Minibinder designs against a PPC domain-containing protein

Target sequence: MRKERCMRIESGRITKLHVVHLNPGDDVLLGLRAAVAAKGIRHAAIVGAIGSVTSYHFHVVASPDLPPAELYPKAEGAYDIATMTGFIFNGRVHCHIIFSDERVAFGGHLEEGCRVLTFNVISIAEVEELDITDFDTLQPLN

Starting binder, 76 residues: VSEEDENEAFERLERIARRYRRGEYPSEAAAEADVAALIRRVGIDAVRAGSKRFFREHGDVSAWNVFGKVLHDAEQ

Backbone model:
């Protein structure tokens, strides 16, 4: 009996583009969660974002194992938000974020602790006729 | 880590993950608090082991990331 995970594909219809504006001092993740809850968004793609922060916090995979080891970089300073990308899975935000300064770009899985410096503007494509509730869950081995 | 403590950690993590996926927590912090309480109850090594088993059996990356954040915070 061979063990493998089945690939999945689902399709839906983009119904609305939301644009979220977060203010100086807001937390990026908490603000994004609040916006998603306020609009009742169930399934969506986070298409992109721009902005800047005075602190960052994210996690990255740190080993090629399953499950992987993880690191949780955090710092204070001044950084651009180069992009945000991810999904809303049945109302749950799953988002990666990339920061930059004058030397490097870096980032990972968005955590609480990214505090907005100027603004954070985020685009979210809401999708209907789609249920991706468990797409951030590994399929069972068969 | 005792087998009993790892089993308790695993089973409680399953319940936390189910509530988290169903939106039954009022906030992410409430889910994190449950994981932190579990760490205090059975110890960080048991929860770490239970979390790895949880990932292998369920592959629920979203709940596993909540567990991972709390485990990381506790390791300070």
């Amino acid at each position: 009996m061979r063990k493998e995970r089945c690939m999945r594909i689902e399709s839906g219809r983009i119904t609305k583009l939301h644009v979220v504006h977060l203010n100086p001092g807001d937390d990026v993740l908490l603000g994004l969660r609040a916006a998603v809850a306020a609009k009742g968004i169930r399934h969506a793609a986070i298409v992109g974002a721009i902005g800047s922060v005075t602190s960052y916090h994210f996690h990255v995979v740190a080993s090629p194992d399953l499950p992987p080891a993880e690191l949780y970089p955090k710092a204070e300073g001044a950084y651009d938000i180069a992009t945000m990308t991810g999904f809303i899975f049945n109302g749950r935000v799953h988002c990666h974020i990339i920061f930059s300064d004058e030397r490097v770009a870096f980032g990972g899985h968005l955590e609480e602790g990214c505090r907005v410096l100027t603004f954070n503007v985020i685009s979210i494509a809401e999708v209907e006729e789609l249920d991706i509730t468990d797409f951030d869950t590994l399929q069972p081995l068969n | 880590v005792s087998e009993e403590d790892e089993n308790e950690a695993f089973e409680r993590l399953e319940r936390i993950a189910r509530r988290y996926r169903r939106g039954e927590y009022p906030s992410e912090a409430a889910a994190e608090a449950d994981v932190a309480a579990l760490i205090r109850r059975v110890g960080i090594d048991a929860v770490r082991a239970g979390s790895k088993r949880f990932f292998r059996e369920h592959g629920d990356v979203s709940a596993w990331n909540v567990f991972g954040k709390v485990l990381h915070d506790a390791e300070q």

The site on the target combines strand residues (H57, H59, R92, V93, H94, H109), the helical residue R33, and loops that include L66 to Y72, N90, E111 and T133 to L138. All structures and binding outcomes here are computed, not measured. Each design makes swaps in the incumbent, the best binder so far, which at first is the starting sequence.

1. N65V replaces a helix 4 asparagine that packs on target H59. We'd expect this variant to bind more weakly than the incumbent. It has no reliable pose, so contacts offer no explanation, though valine's branching near the backbone may suit the helix poorly.

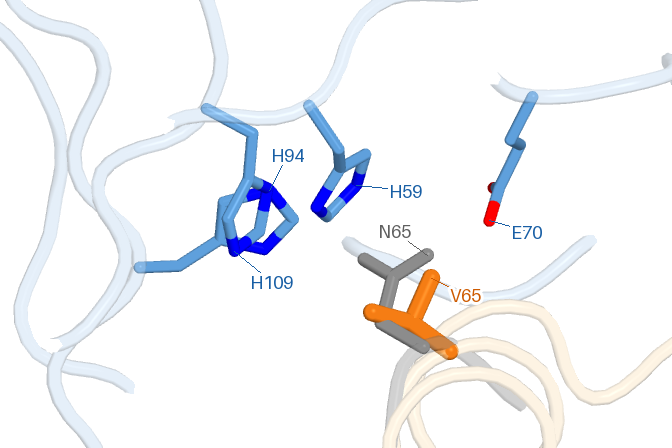
N65V beside target H59, E70, H94 and H109, with the old side chain gray, the new one orange and target residues blue. Dashes in these pictures mark polar contacts in a single prediction; only those that persist from model to model count as bonds in the text.

2. E28L/K52Y/K69Q changes a glutamate salt-bridged to target R33, a lysine resting on target P67, and a lysine that packs on target Y72 and hydrogen-bonds to it through the backbone. The predicted effect is reduced binding. No placement is convincing. Leucine cannot pair with an arginine's charge, but any of the swaps could be responsible.

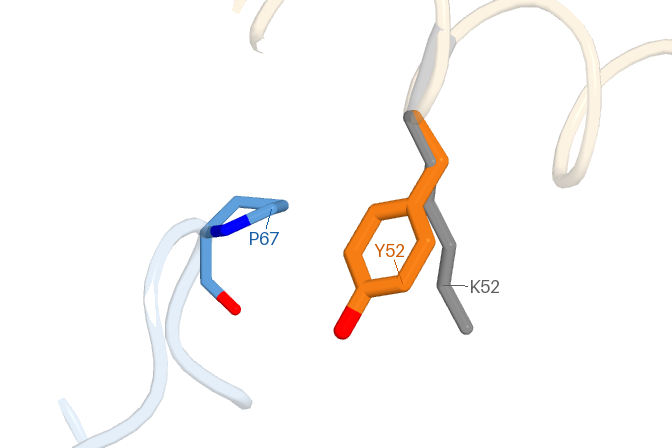
K52Y near target P67, with the variant laid onto the earlier pose.

3. R21I/H72F alters a helix 1 arginine that grazes target T137 and a helix 4 histidine packed on target Y72. Predicted binding is worse than the incumbent's. The model cannot dock it with confidence. Both swaps remove hydrogen-bonding groups, and their effects cannot be separated.

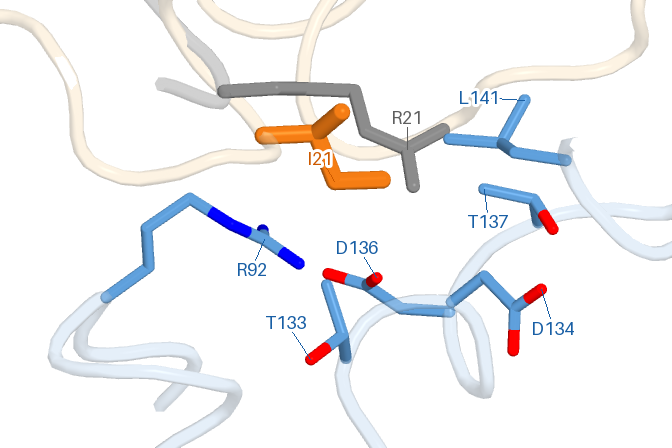
R21I with target R92, T133, D134, D136, T137 and L141.

4. D60E/V61Q/W64R covers the entry to helix 4. Binder D60 brushes target T137, V61 packs on target D136 and shares a backbone hydrogen bond with it, and W64 lies on target P67, P68 and E70. If tested, this design should come out behind the incumbent. Its pose is uncertain, perhaps because polar side chains replace hydrophobic ones that cover the target's loops.

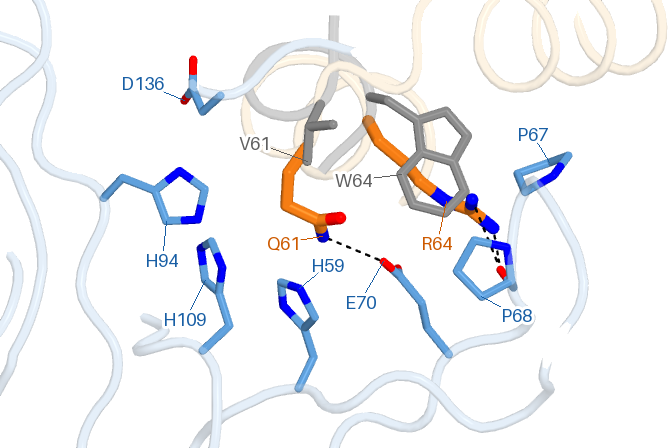
W64R and V61Q among target H59, P67, P68, E70, H94 and D136.

5. W64Y/G68M changes the same tryptophan and a glycine a helical turn later that only skims target Y72. The pair is predicted to improve binding and becomes the incumbent. Y64 packs on target P67, M68 lightly touches target E70 and Y72, and binder R21 gains a salt bridge to target D134. The smaller ring may fit the proline loop better, or methionine may steady the helix relative to glycine.

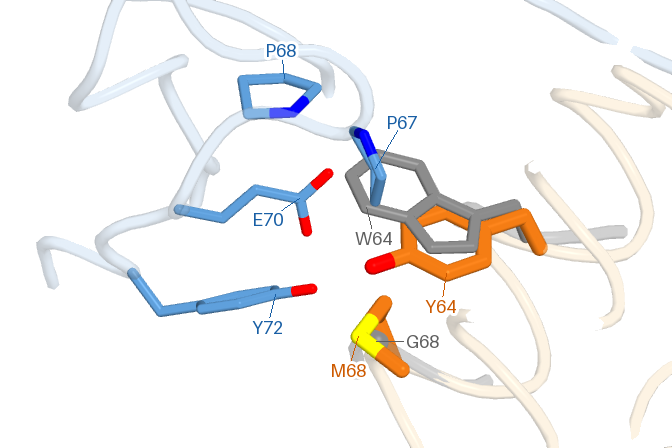
W64Y and G68M with target P67, P68, E70 and Y72.

6. D60T/Y64W/M68N changes an aspartate just reaching target D136 and T137, the tyrosine on target P67, and the methionine near target E70 and Y72. We'd expect binding to be far weaker than the incumbent's. No dependable pose emerges. Undoing the tyrosine and methionine may contribute, but D60T cannot be excluded.

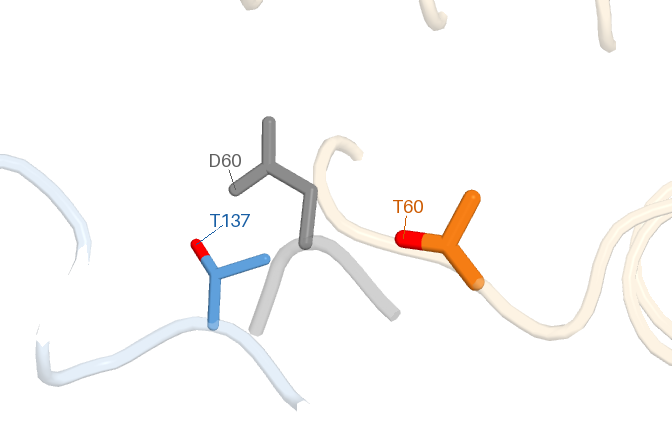
D60T near target T137, with the variant laid onto the earlier pose.

7. R21Y/K69V replaces an arginine that salt-bridges target D134, hydrogen-bonds to target T137 and the T133 backbone, and sits near the like-charged target R92. Binder K69 has only glancing contact with target Y72, E111 and E112. The computed effect is reduced binding. Y21 packs on target L141, V69 on target Y72, and binder D60 on target T137. This packing apparently fails to repay the arginine's lost polar bonds.

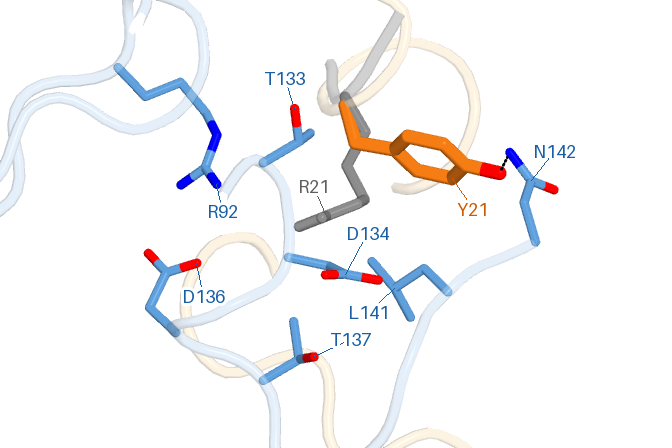
R21Y with target R92, T133, D134, D136, T137 and L141.

8. E8A/E24D/V70A changes residues in helix 1, the following loop and helix 4, none in steady contact with the target. Predicted binding is far better, making this the incumbent. The new residues also stay off the target. However, binder E28 now packs on target R92 and hydrogen-bonds to the target V93 backbone, and binder E32 salt-bridges target R33, while binder S62 loses its hydrogen bond to R92. The swaps may act indirectly, by adjusting how the helices sit.

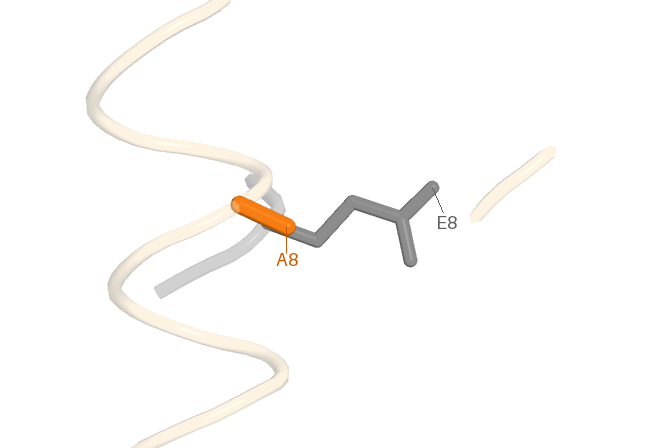
E8A, with no target residue close enough to draw.

9. R56Y/V61N replaces an arginine at the fringe of target L66 and P67, and the valine that packs on target L138 and bonds backbone to backbone with target D136. If tested, it should fall far behind the incumbent. The model finds no trustworthy pose. As in design 4, position 61 turns polar, which plausibly suits the neighboring leucine poorly, though neither design isolates that swap.

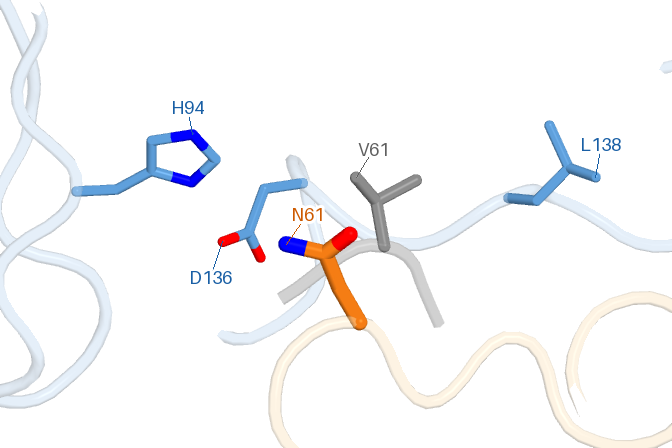
V61N with target H94, D136 and L138.

10. R22E/F55E changes an arginine that grazes target N90 and a helix 3 phenylalanine nestled against target L66, P67 and L138. The pair is predicted to impair binding severely. Its placement is unresolved. Putting a charge into that hydrophobic patch is the likelier cause, although the charge reversal at 22 may add to it.

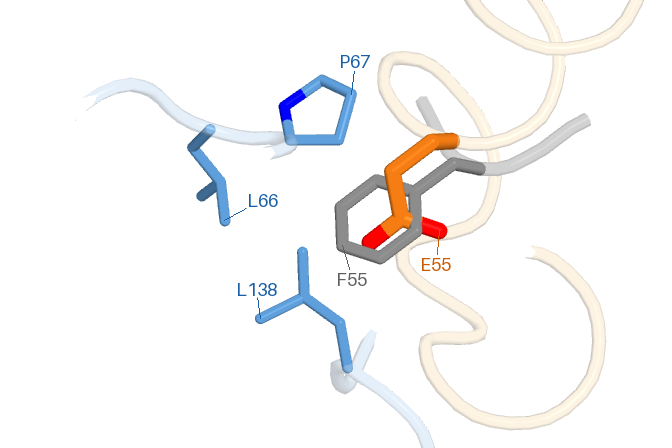
F55E with target L66, P67 and L138.

11. R21N/H72F revisits the histidine on target Y72 and the arginine, which now salt-bridges target D134 and D136 and makes backbone-mediated hydrogen bonds to target N90 and T133. We'd expect much weaker binding than the incumbent's. F72 packs on target L71 and Y72, but N21 makes no lasting contact. Binder Y20 and E28 lose their packing on target R92, and E28 also loses it on target R33. Asparagine is probably too short to stand in for arginine, though H72F may share the blame.

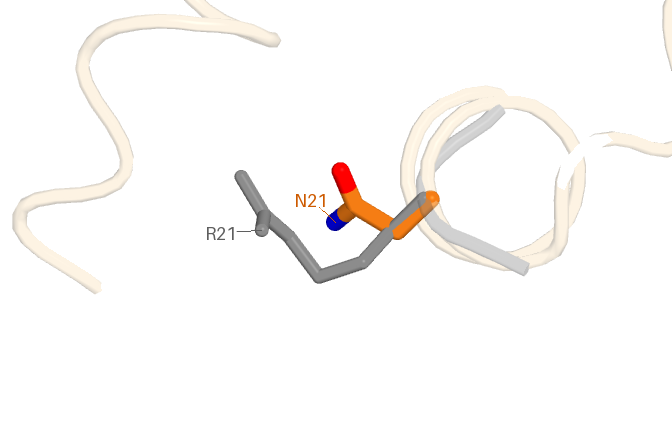
R21N, with the old binder laid onto the new pose and no target residue close enough to draw.

12. E32Q neutralizes the helix 2 glutamate salt-bridged to target R33. The predicted effect is greatly reduced binding. Q32 has no steady contact, binder E28 lets go of target R92 and V93, and binder R21 loses its bond to target N90, despite some added packing by binder K52 and V61. Glutamine is nearly the same size as glutamate, so the charge appears to be what holds this edge in place.

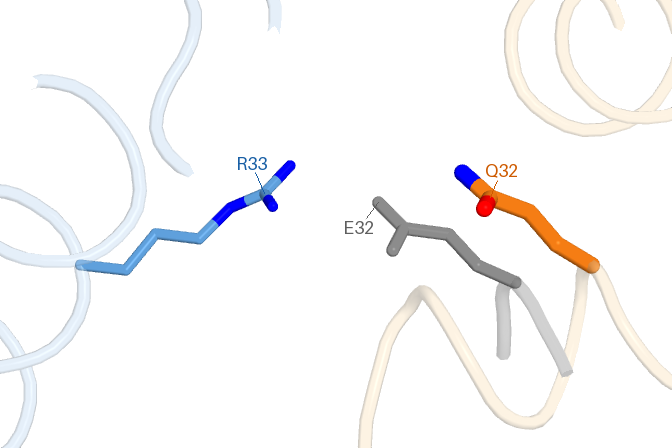
E32Q beside target R33.

13. E28S/Y64L changes the tyrosine on target P67 and the glutamate that salt-bridges target R33, packs on target R33 and R92, and hydrogen-bonds to the target V93 backbone. Modelled binding is far worse than the incumbent's. L64 still packs on P67, but S28 manages only a hydrogen bond to R33. Binder E32 loses its salt bridge, and binder V61 leaves target L138. Serine's lack of reach and charge is a likely cause, with leucine's share unknown.

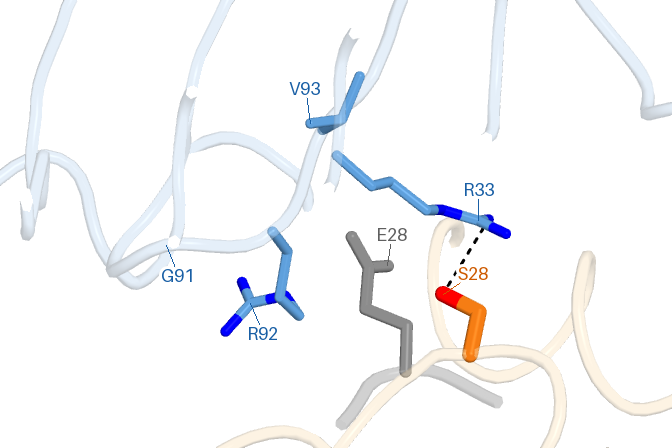
E28S with target R33, G91, R92 and V93.

14. D60Y replaces the loop aspartate that lightly touches target D136 and T137. If tested, it should come out ahead, so it becomes the incumbent. Y60 hydrogen-bonds to target R92 and packs on target D136. Binder R21 gives up its bonds to target T133 and D134, but also escapes the like charge of R92. Tyrosine probably helps by reaching farther and by removing a negative charge beside an acidic loop.

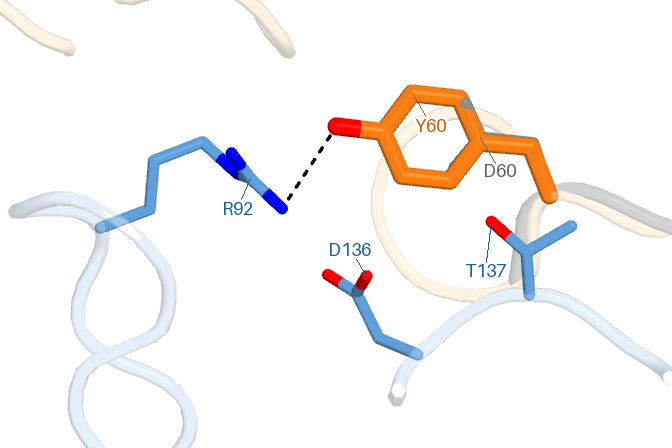
D60Y with target R92, D136 and T137.

15. E28D shortens the glutamate spanning target R33, R92 and V93 by one carbon. It is predicted to impair binding sharply. D28 keeps its packing and salt bridge with R33 but no longer reaches R92 or V93. Binder E32 loses its salt bridge and binder R21 its bond to target N90. With the charge unchanged, length seems to matter in its own right.

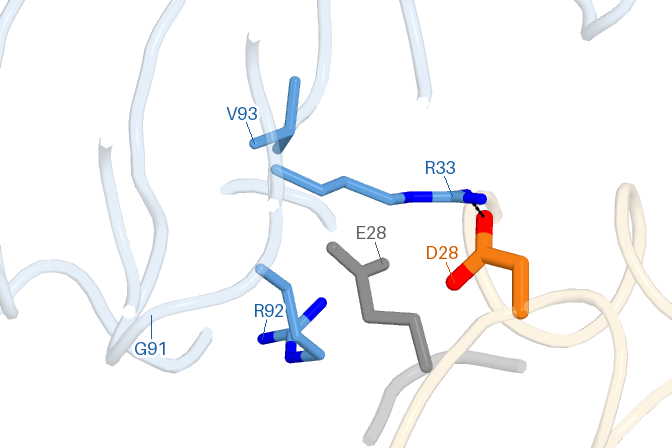
E28D with target R33, G91, R92 and V93.

16. H58N/N65L/K69F changes a histidine brushing target T137, the asparagine on target H59, and the lysine that packs on target Y72 and E111. We'd expect binding to be far weaker than the incumbent's. N58 stays peripheral, L65 still packs on H59, and F69 keeps the lysine's contacts while adding target H57. Yet binder E28 loses target R92 and V93, and binder E32 loses target R33. The local contacts do not explain that distant loosening.

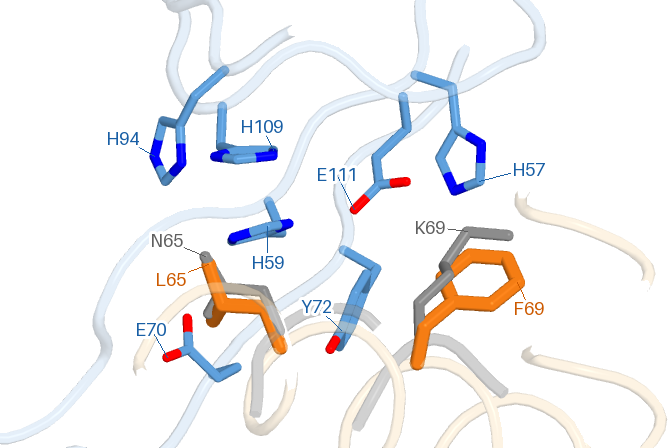
K69F and N65L with target H57, H59, E70, Y72, H94, H109 and E111.

17. M68L replaces the methionine that now packs on target E70. The computed effect is greatly reduced binding. L68 only skims target E70 and Y72, and the pose shifts. Binder Y60 gains contact with target L138, and binder R21 trades its bonds to target N90 and T137 for a salt bridge to D134, while binder E28 loses its salt bridge to target R33. Branched leucine may be unable to settle where flexible methionine does.

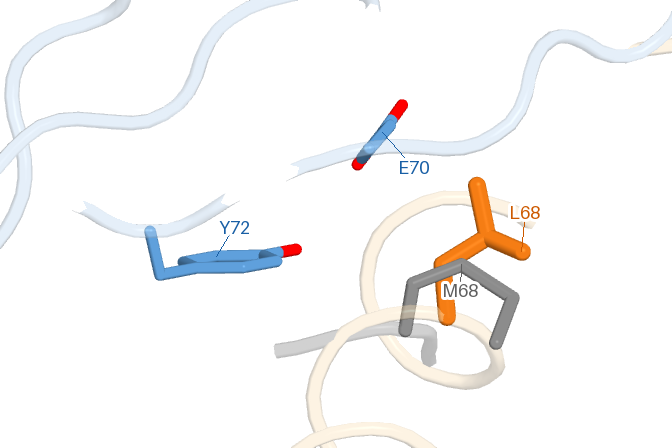
M68L with target E70 and Y72.

The best overall is design 14, which carries E8A/E24D/D60Y/W64Y/G68M/V70A. It has a confidently modelled interface and is predicted to bind far better than the starting binder.

Final sequence: VSEEDENAAFERLERIARRYRRGDYPSEAAAEADVAALIRRVGIDAVRAGSKRFFREHGYVSAYNVFMKALHDAEQ

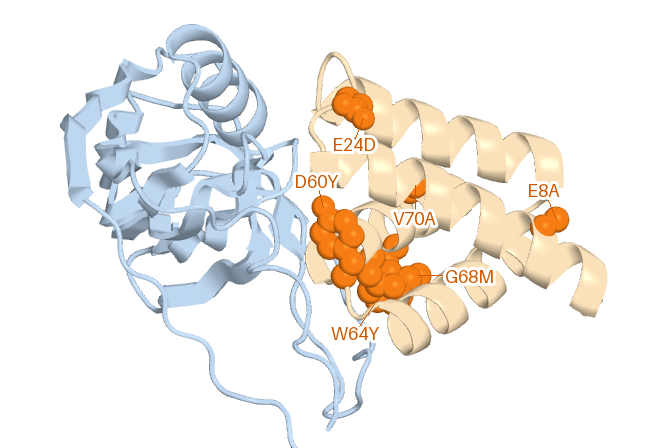
The whole final complex, with the target pale blue, the binder pale orange and side chains that differ from the start as orange spheres.

The predictions favor glutamates at binder positions 28 and 32 facing target R33, with 28 long enough to reach target R92 and V93 too. They also favor tyrosine at 60, between target R92 and D136, and methionine at 68, on target E70. Single swaps support each of these choices, and argue against shortening 28, neutralizing 32, or placing valine at 65 or leucine at 68.

Evidence from combined swaps is less direct. It favors arginine at binder 21 for polar bonds around target N90 and T137, and hydrophobic or aromatic side chains at 55, 61 and 64 over target L66, P67 and L138, where charged or polar replacements are best avoided. Binder G59 and V61 fasten to target L138 and D136 through backbone hydrogen bonds, while binder N65, K69 and H72 cover target H59 and Y72. Positions away from the interface are worth exploring, and extra packing at one spot is a poor guide if the contacts around target R33 and R92 slip.